Designing a minibinder against dTTP/UTP pyrophosphatase

The target is a dTTP/UTP pyrophosphatase from Eubacteriales, and the binder is a helical miniprotein of 73 residues.

Target sequence: MLVLASSSPRRRELLTQWGYLFNLVGGNVSETVPQGLAPEEAVMEIAGRKALKGWENWRRQTGSSSDVVLGADTLVVFNGTMLGKPLNEKDAWNMLSALSGKTHQVMTGIALVDAITMAEEEKGYLTWVEVTTVVFKEISGREIEDYISTGEPMDKAAGYGIQGKAEMFVDHIVGSLTNVIGLPRELLEQKLQDRGILPG

Starting design: QRYNFTEEESRERWKLLMAARAILERVGDLEEAAREIRERVRREYPGELDDPRFQAILEWVFEMLRGYEYPFQ

Predicted structure:
Amino acid sequence: MLVLASSSPRRRELLTQWGYLFNLVGGNVSETVPQGLAPEEAVMEIAGRKALKGWENWRRQTGSSSDVVLGADTLVVFNGTMLGKPLNEKDAWNMLSALSGKTHQVMTGIALVDAITMAEEEKGYLTWVEVTTVVFKEISGREIEDYISTGEPMDKAAGYGIQGKAEMFVDHIVGSLTNVIGLPRELLEQKLQDRGILPG
Amino acid sequence: QRYNFTEEESRERWKLLMAARAILERVGDLEEAAREIRERVRREYPGELDDPRFQAILEWVFEMLRGYEYPFQ
Repeated sequence: MLVLASSSPRRRELLTQWGYLFNLVGGNVSETVPQGLAPEEAVMEIAGRKALKGWENWRRQTGSSSDVVLGADTLVVFNGTMLGKPLNEKDAWNMLSALSGKTHQVMTGIALVDAITMAEEEKGYLTWVEVTTVVFKEISGREIEDYISTGEPMDKAAGYGIQGKAEMFVDHIVGSLTNVIGLPRELLEQKLQDRGILPG
Repeated sequence: QRYNFTEEESRERWKLLMAARAILERVGDLEEAAREIRERVRREYPGELDDPRFQAILEWVFEMLRGYEYPFQ
């Protein structure tokens, strides 16, 4: 049985749309970026922490150890720097201005915890990372101001969500779109299949 | 990756995805939108319909539209 250790509505929606049956569990951990790690390593470690916390919580709630717990985390990287949520509207403007006409990466780490990983892996989990390249158009100051006025930037890494009004900022992407949304479909489906978890 | 699109193909697939999403949002029904998208593609890309890479792009676009259907409710 699949258990999702994520509070993200988008991740729940993606798994549902793909036909998975799953339960939810809390996986709240510090999402502070670990010092000295490359962004790929950081996002995998945070995903692993969430999955492990979710595993512990699920066992406490249900007594079950036969389930597979999924954790995930997503980072935006521009010029080697991780971009978090804007502190305020000026910060959102600065982030979007910096991204205008430029390329950045969106990285999603996924982690699985089950009885096998707890027995066999030193950290108790397996992790993977998917990277999608996002290319922005040149964006006018007026377009940035209009977007910020919607309120959409303030709870999103790098000040934008690709499924919202910021679609117009995107020239194209290279790689997985669902990775940018919150879960890399092909990668995740393969790793779940390796654990005997299929849609339906 | 199943599709493994080049950068040029990725520009085309995004352009087509945005046009397709605009049609779906206006129409509100996936089957009706799909008919309109195919009609537009036949009209605007007649020389590319036999190109297997263009068909892969179009297939990807429809796959993405099906994955977005629930968020538009």

The target's site centres on a strand, D171 to V174, which offers backbone hydrogen bonds. Nearby lie the nonpolar I162, V170 and L177, the charged E167, R185 and E186, and a helix carrying E13, L14, T16 and Q17.

From the binder's first helix, S10 and R13 hydrogen bond to the strand's backbone, W14 rests among the nonpolar residues, and R11 and R21 form salt bridges. The third helix brings E63, M64 and Y68 to the interface.

Each design makes one or more swaps in the template, the best binder so far. All structures here are predictions, and every effect on binding is a judgement drawn from a model's assessment of the interface, with nothing measured.

What happens when the starting design receives E7I/M64T/Y70H? It becomes a poorer predicted binder, and the model cannot place it reliably. In the template, E7 hydrogen bonds to target H172, and M64 lies against target L177. Isoleucine cannot make that bond, and threonine is shorter and more polar than methionine, so either swap could contribute.

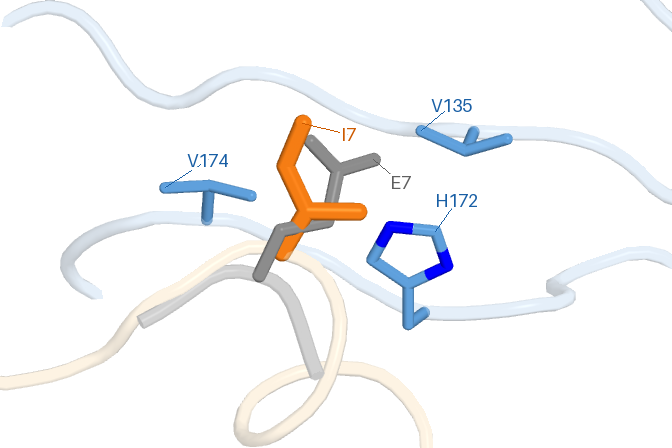
E7I, overlaid on the template's pose near target V135, H172 and V174, with the old side chain gray, the new one orange and target residues blue. Throughout, dashed lines are the polar contacts of just the one model drawn; some don't hold up in repeat predictions, and the text doesn't count them.

How does Q1M/R11Y/R13D/M64I fare? It is far less likely to bind, by the model, and has no dependable position on the target. It gives up two arginines: R11, which pairs with target D171, and R13, which hydrogen bonds to the backbone of target I173 and G175. Aspartate cannot donate those bonds, a plausible cost, though four simultaneous swaps leave the cause open.

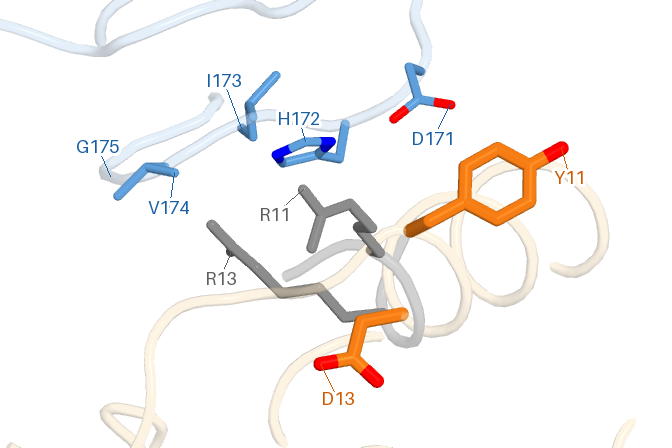
R11Y and R13D beside target residues D171 to G175.

What about R2Q/R11Q/Y70D? This is a poorer predicted binder. Q11 still leans on target H172 but lacks the salt bridge to D171, and Q2 touches target E186 without the earlier backbone hydrogen bond. Binder S10 and R13 also lose their bonds to target I173, which suggests a looser fit along the strand.

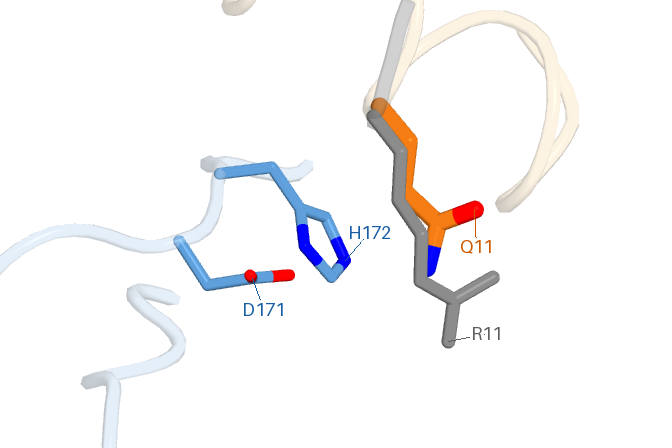
R11Q beside target D171 and H172.

Does M18W/E63D help or hurt? It makes a far poorer predicted binder, whose placement is uncertain. The template's M18 rests against target E167, and E63 pairs with target R185. Tryptophan may be too bulky for the first contact, while aspartate keeps the charge but may be too short for the second.

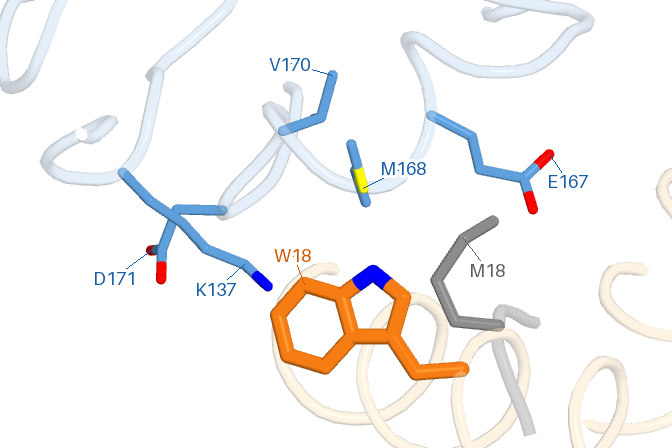
M18W among target K137, E167, M168, V170 and D171.

What does removing one hydroxyl, with Y70F, do? The design is more likely to bind, by the model, and becomes the template. Neither ring holds a stable contact with the target, so the contacts do not explain the gain. Notice that the salt bridge from binder R11 to target D171 disappears, so that pairing seems dispensable.

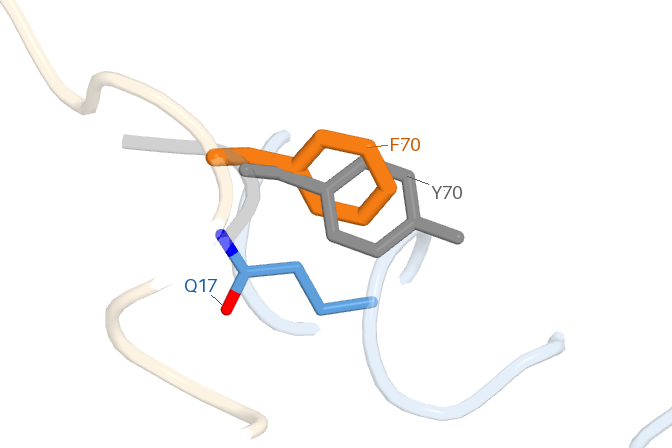
Y70F near target Q17.

With F70 in place, what follows from S10W/W14F/L17V? The result is a far poorer predicted binder that the model cannot dock with confidence. In the template, W14 touches target I162, L177 and V170 through I173, and hydrogen bonds to the backbone of V170. Phenylalanine is smaller and lacks the ring nitrogen for that bond. S10W, meanwhile, puts a large ring where a small hydroxyl meets the backbone of target I173. Either could upset the fit.

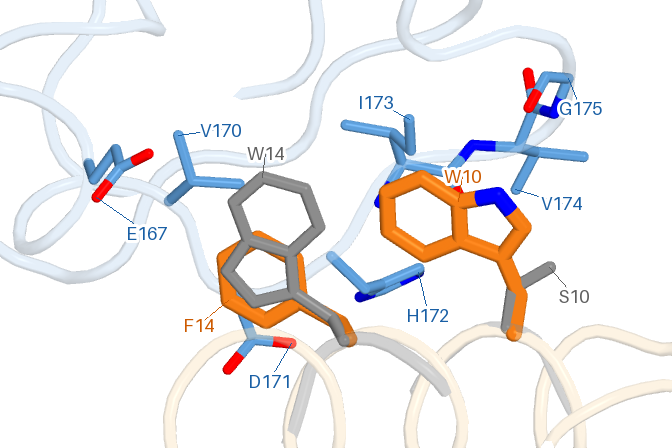
W14F and S10W, overlaid on the template's pose, with target E167 and V170 to G175.

How does the model respond to E7D/R11Q/R21D? It finds the design far less likely to bind and settles on no clear arrangement. Binder E7 and R11 both contact target H172 in the template, while R21 pairs with target E167. Aspartate at 21 would turn that attraction into repulsion, a reasonable suspect among the three swaps.

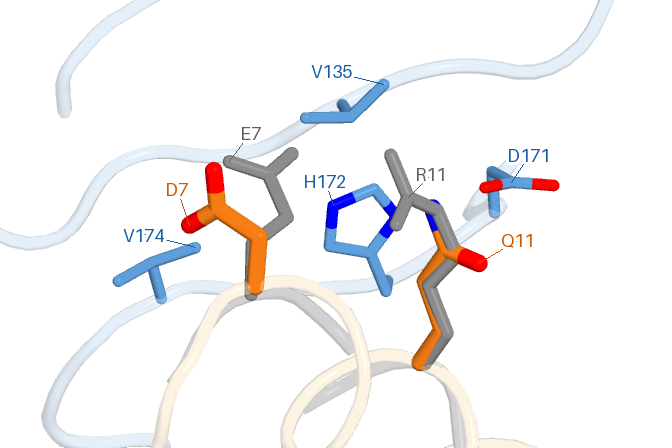
E7D and R11Q, overlaid on the template's pose, with target V135, D171, H172 and V174.

What does Y68P do in the third helix? It gives a poorer predicted binder. The tyrosine covers target Q163, L177 and I181, whereas proline meets only Q17. Binder G67 loses its backbone hydrogen bond to target Q17, and E69 gains one to target Q163. Proline lacks the amide hydrogen a helix uses, so local distortion may add to the lost packing.

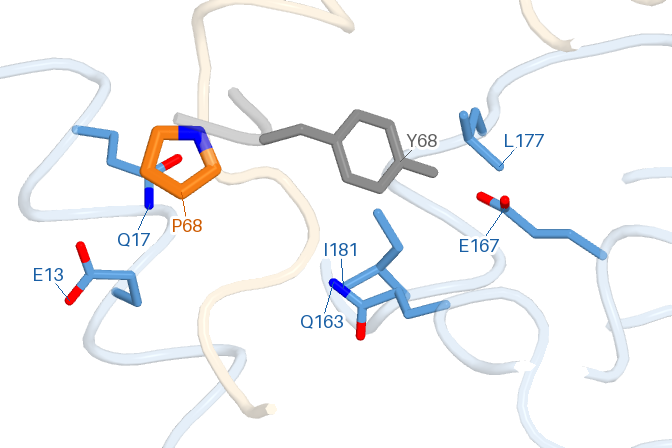
Y68P with target Q17, Q163, L177 and I181 among its neighbours.

And if the only swap is R21A? The design is far less likely to bind, by the model, with no trustworthy placement. Alanine has neither the reach nor the charge to pair with target E167. Because nothing else changes, this is good evidence that the salt bridge helps anchor the predicted complex.

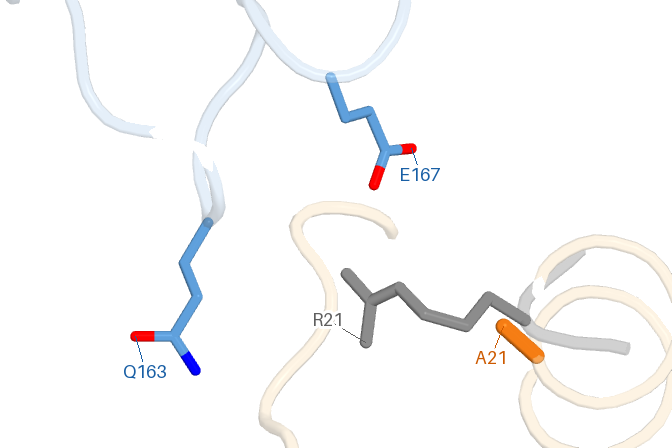
R21A near target Q163 and E167.

Where does Y3I/E7A/F70M/Q73S lead? To a poorer predicted binder. A7 loses both the hydrogen bond and the packing that glutamate makes with target H172, and binder Y68 slips off target I181. The other swapped positions have little or no contact, so E7A offers the most direct explanation, although it is not tested alone.

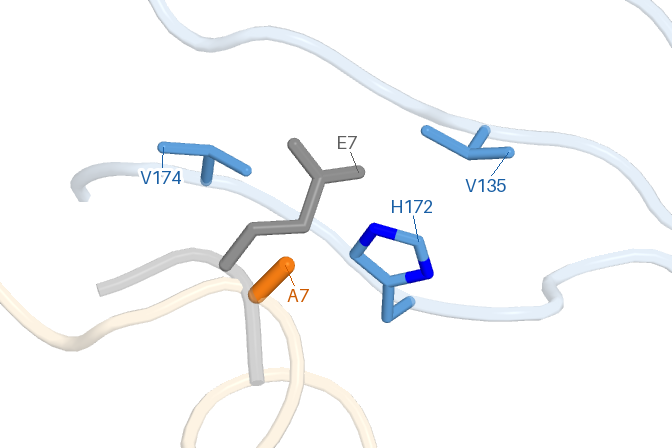
E7A near target V135, H172 and V174.

What would you expect from E7R/R11K/F70A? It is a far poorer predicted binder. K11 keeps the packing against target H172, but R7 only grazes that histidine and loses the hydrogen bond. Binder Y68 again leaves target I181. This design and the previous one both replace E7 and F70, so the two losses are hard to separate.

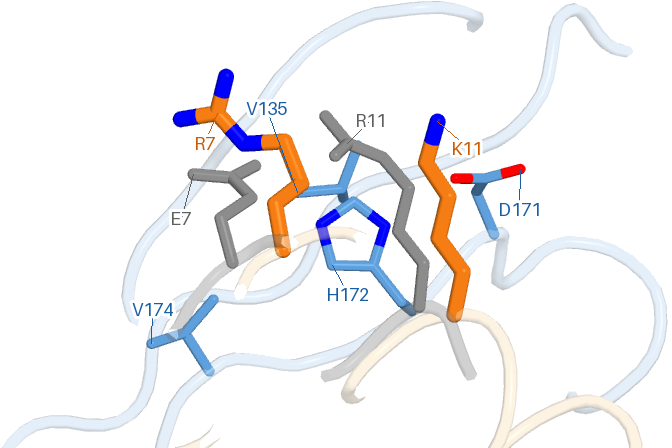
E7R and R11K with target V135, D171, H172 and V174.

How does R21K/P71M compare with the template? It is a better predicted binder, and both swaps carry forward. Lysine preserves the salt bridge to target E167 and also lies against it. Where proline makes no lasting contact, M71 reaches target L14 and I181, and binder F70 now meets target E13. This new packing plausibly outweighs what is lost: R13's bond to target I173, and Y68's contacts with target Q163 and I181.

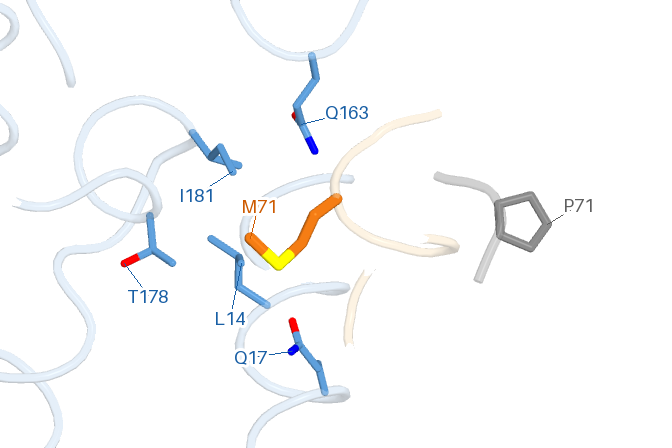
P71M, with the old binder overlaid on the new pose, near target L14, Q17, Q163, T178 and I181.

What comes of Q1S/V41A/E59D? The design is more likely to bind, by the model, and takes over as the template. Q1 only brushes target E186, but S1 hydrogen bonds to it, and binder R2 adds a backbone hydrogen bond and a salt bridge to the same glutamate. Binder E63 no longer sits close to that like charge, and E7 picks up target V174. Positions 41 and 59 stay off the target, so the gain may arise around E186.

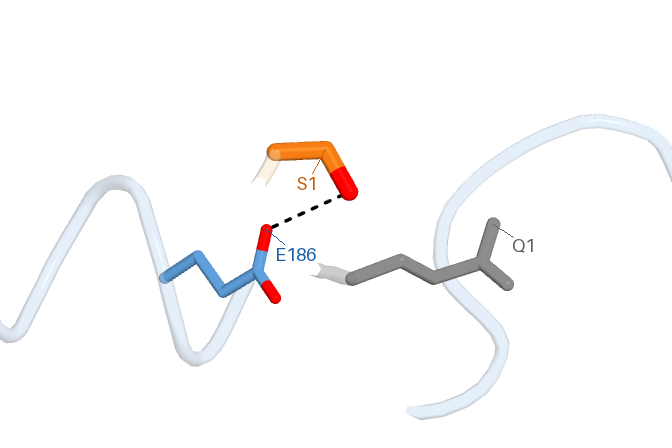
Q1S beside target E186, with the old binder overlaid on the new pose.

Which way does V27T/I57V/E69A move the prediction? Neither way: the design is about as likely to bind, by the model, and the template stays. None of these positions holds a contact with the target before or after. Binder E7 lets go of target V174, and F70 of target E13, which suggests those contacts count for little.

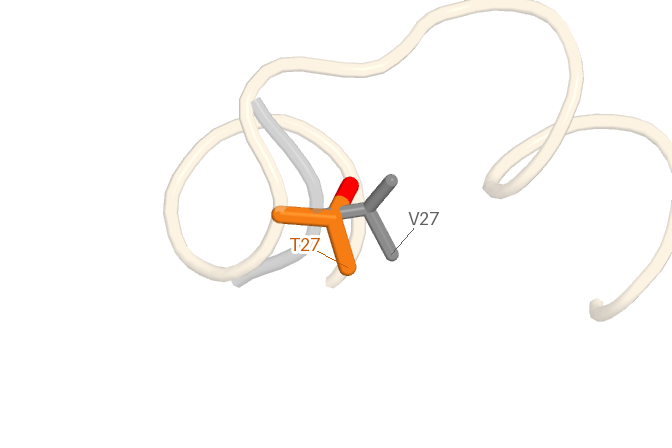
V27T, with no target residue close enough to draw.

What about N4D/E39A/E69A/F72Q? This is a better predicted binder and the new template. None of the new side chains engages the target steadily, and F72Q even gives up packing against target L177. Binder M71 regains a hold on target L14, while E7 leaves target V174 and F70 leaves target E13. These mixed changes do not clearly explain the improvement.

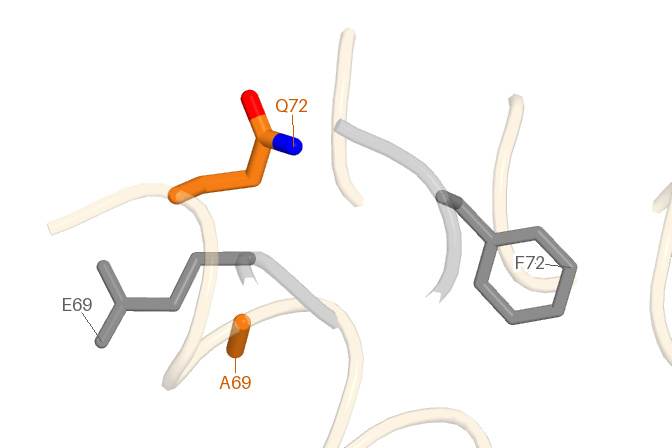
F72Q and E69A, with the old binder overlaid on the new pose and no target residue close enough to draw.

What does reversing a charge with R11E do? It makes the design far less likely to bind, by the model, which can no longer position it securely. The template's R11 simply rests on target H172, but target D171 is next door. Glutamate there probably meets repulsion, so a residue's charge can matter even without a salt bridge.

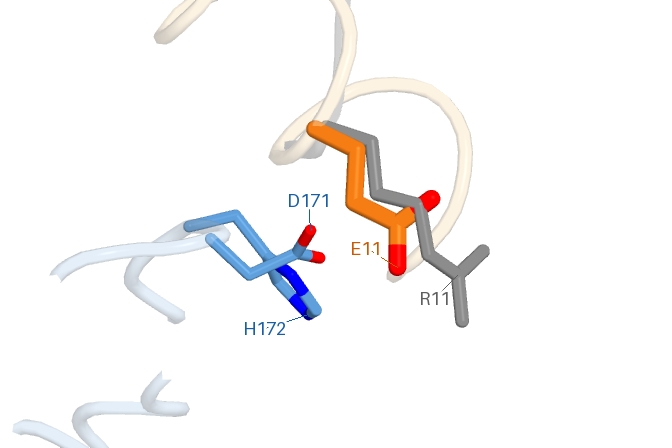
R11E, overlaid on the template's pose, beside target D171 and H172.

How does M71D fare on its own? It is a far poorer predicted binder. Methionine lies against target E13 and L14, whereas aspartate loses that packing and brings a negative charge close to E13. Binder R2 also loses its backbone bond to target E186, and E63 moves near that acid. Lost nonpolar contact together with repulsion is the likely explanation.

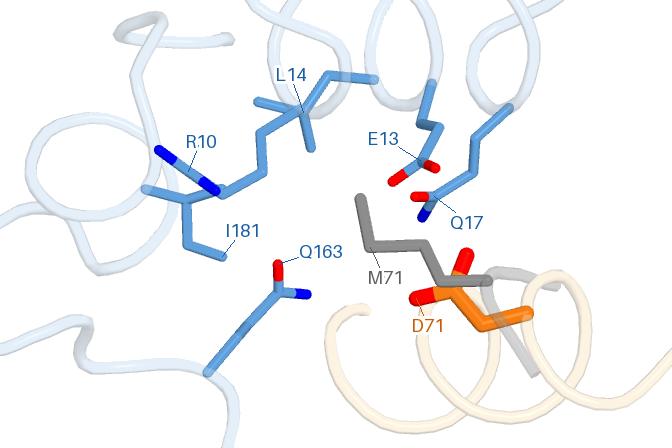
M71D with target R10, E13, L14, Q17, Q163 and I181.

What happens with E7I/S10A/K21M/M71T? The design is far less likely to bind, by the model, and its position is unresolved. The swaps remove the groups that hydrogen bond to target H172 and I173 and the charge that pairs with target E167, and they shorten the side chain lying on target L14. Any of these losses could matter, and the one at position 21 echoes R21A.

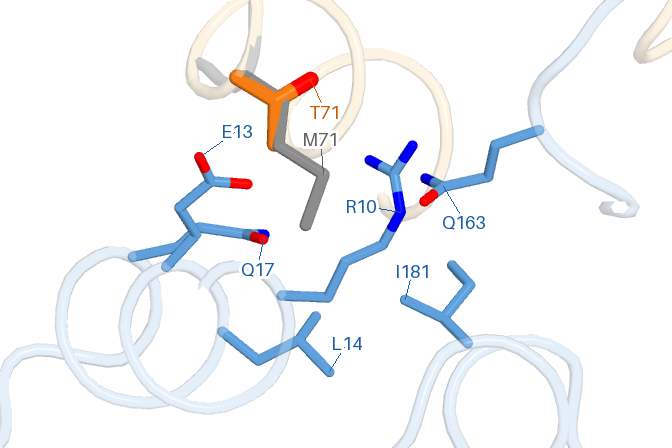
M71T, overlaid on the template's pose, with target E13, L14, Q17 and their neighbours.

The best design overall is the template reached with N4D/E39A/E69A/F72Q. Relative to the start it carries Q1S/N4D/R21K/E39A/V41A/E59D/E69A/Y70F/P71M/F72Q, and it is a far better predicted binder, with a confidently modelled interface.

Final design: SRYDFTEEESRERWKLLMAAKAILERVGDLEEAAREIRARARREYPGELDDPRFQAILDWVFEMLRGYAFMQQ

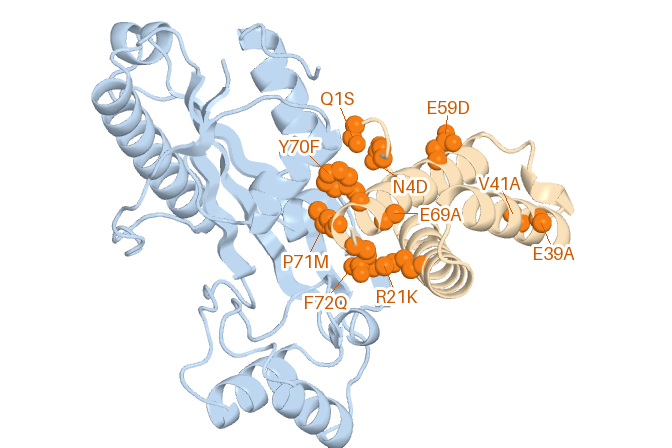
The whole final complex, with the target pale blue, the binder pale orange and side chains that differ from the start as orange spheres.

So what does this target want from a binder? The clearest lessons come from single swaps. The predictions favor a long positive side chain, lysine or arginine, at binder position 21, facing target E167. They favor arginine over glutamate at 11, beside target D171 and H172, and a nonpolar methionine at 71, against target E13 and L14. They also prefer phenylalanine to tyrosine at 70, which ends up on target T16 and Q17.

The predictions further favor keeping the residues along the target's strand: E7 for target H172, a small hydrogen bond donor at 10 and a long one at 13 for the backbone, and tryptophan at 14 for both packing and a hydrogen bond. These are only changed alongside other swaps, so their individual worth is less certain. Around them, binder M18 lies on target E167, W60 and M64 cover target L177, E63 pairs with target R185, and S1 and R2 hold target E186.

What the predictions disfavor is an acidic residue at binder position 11 or 71, where the target already presents negative charge, along with loss of the positive charge at 21 and proline in place of Y68.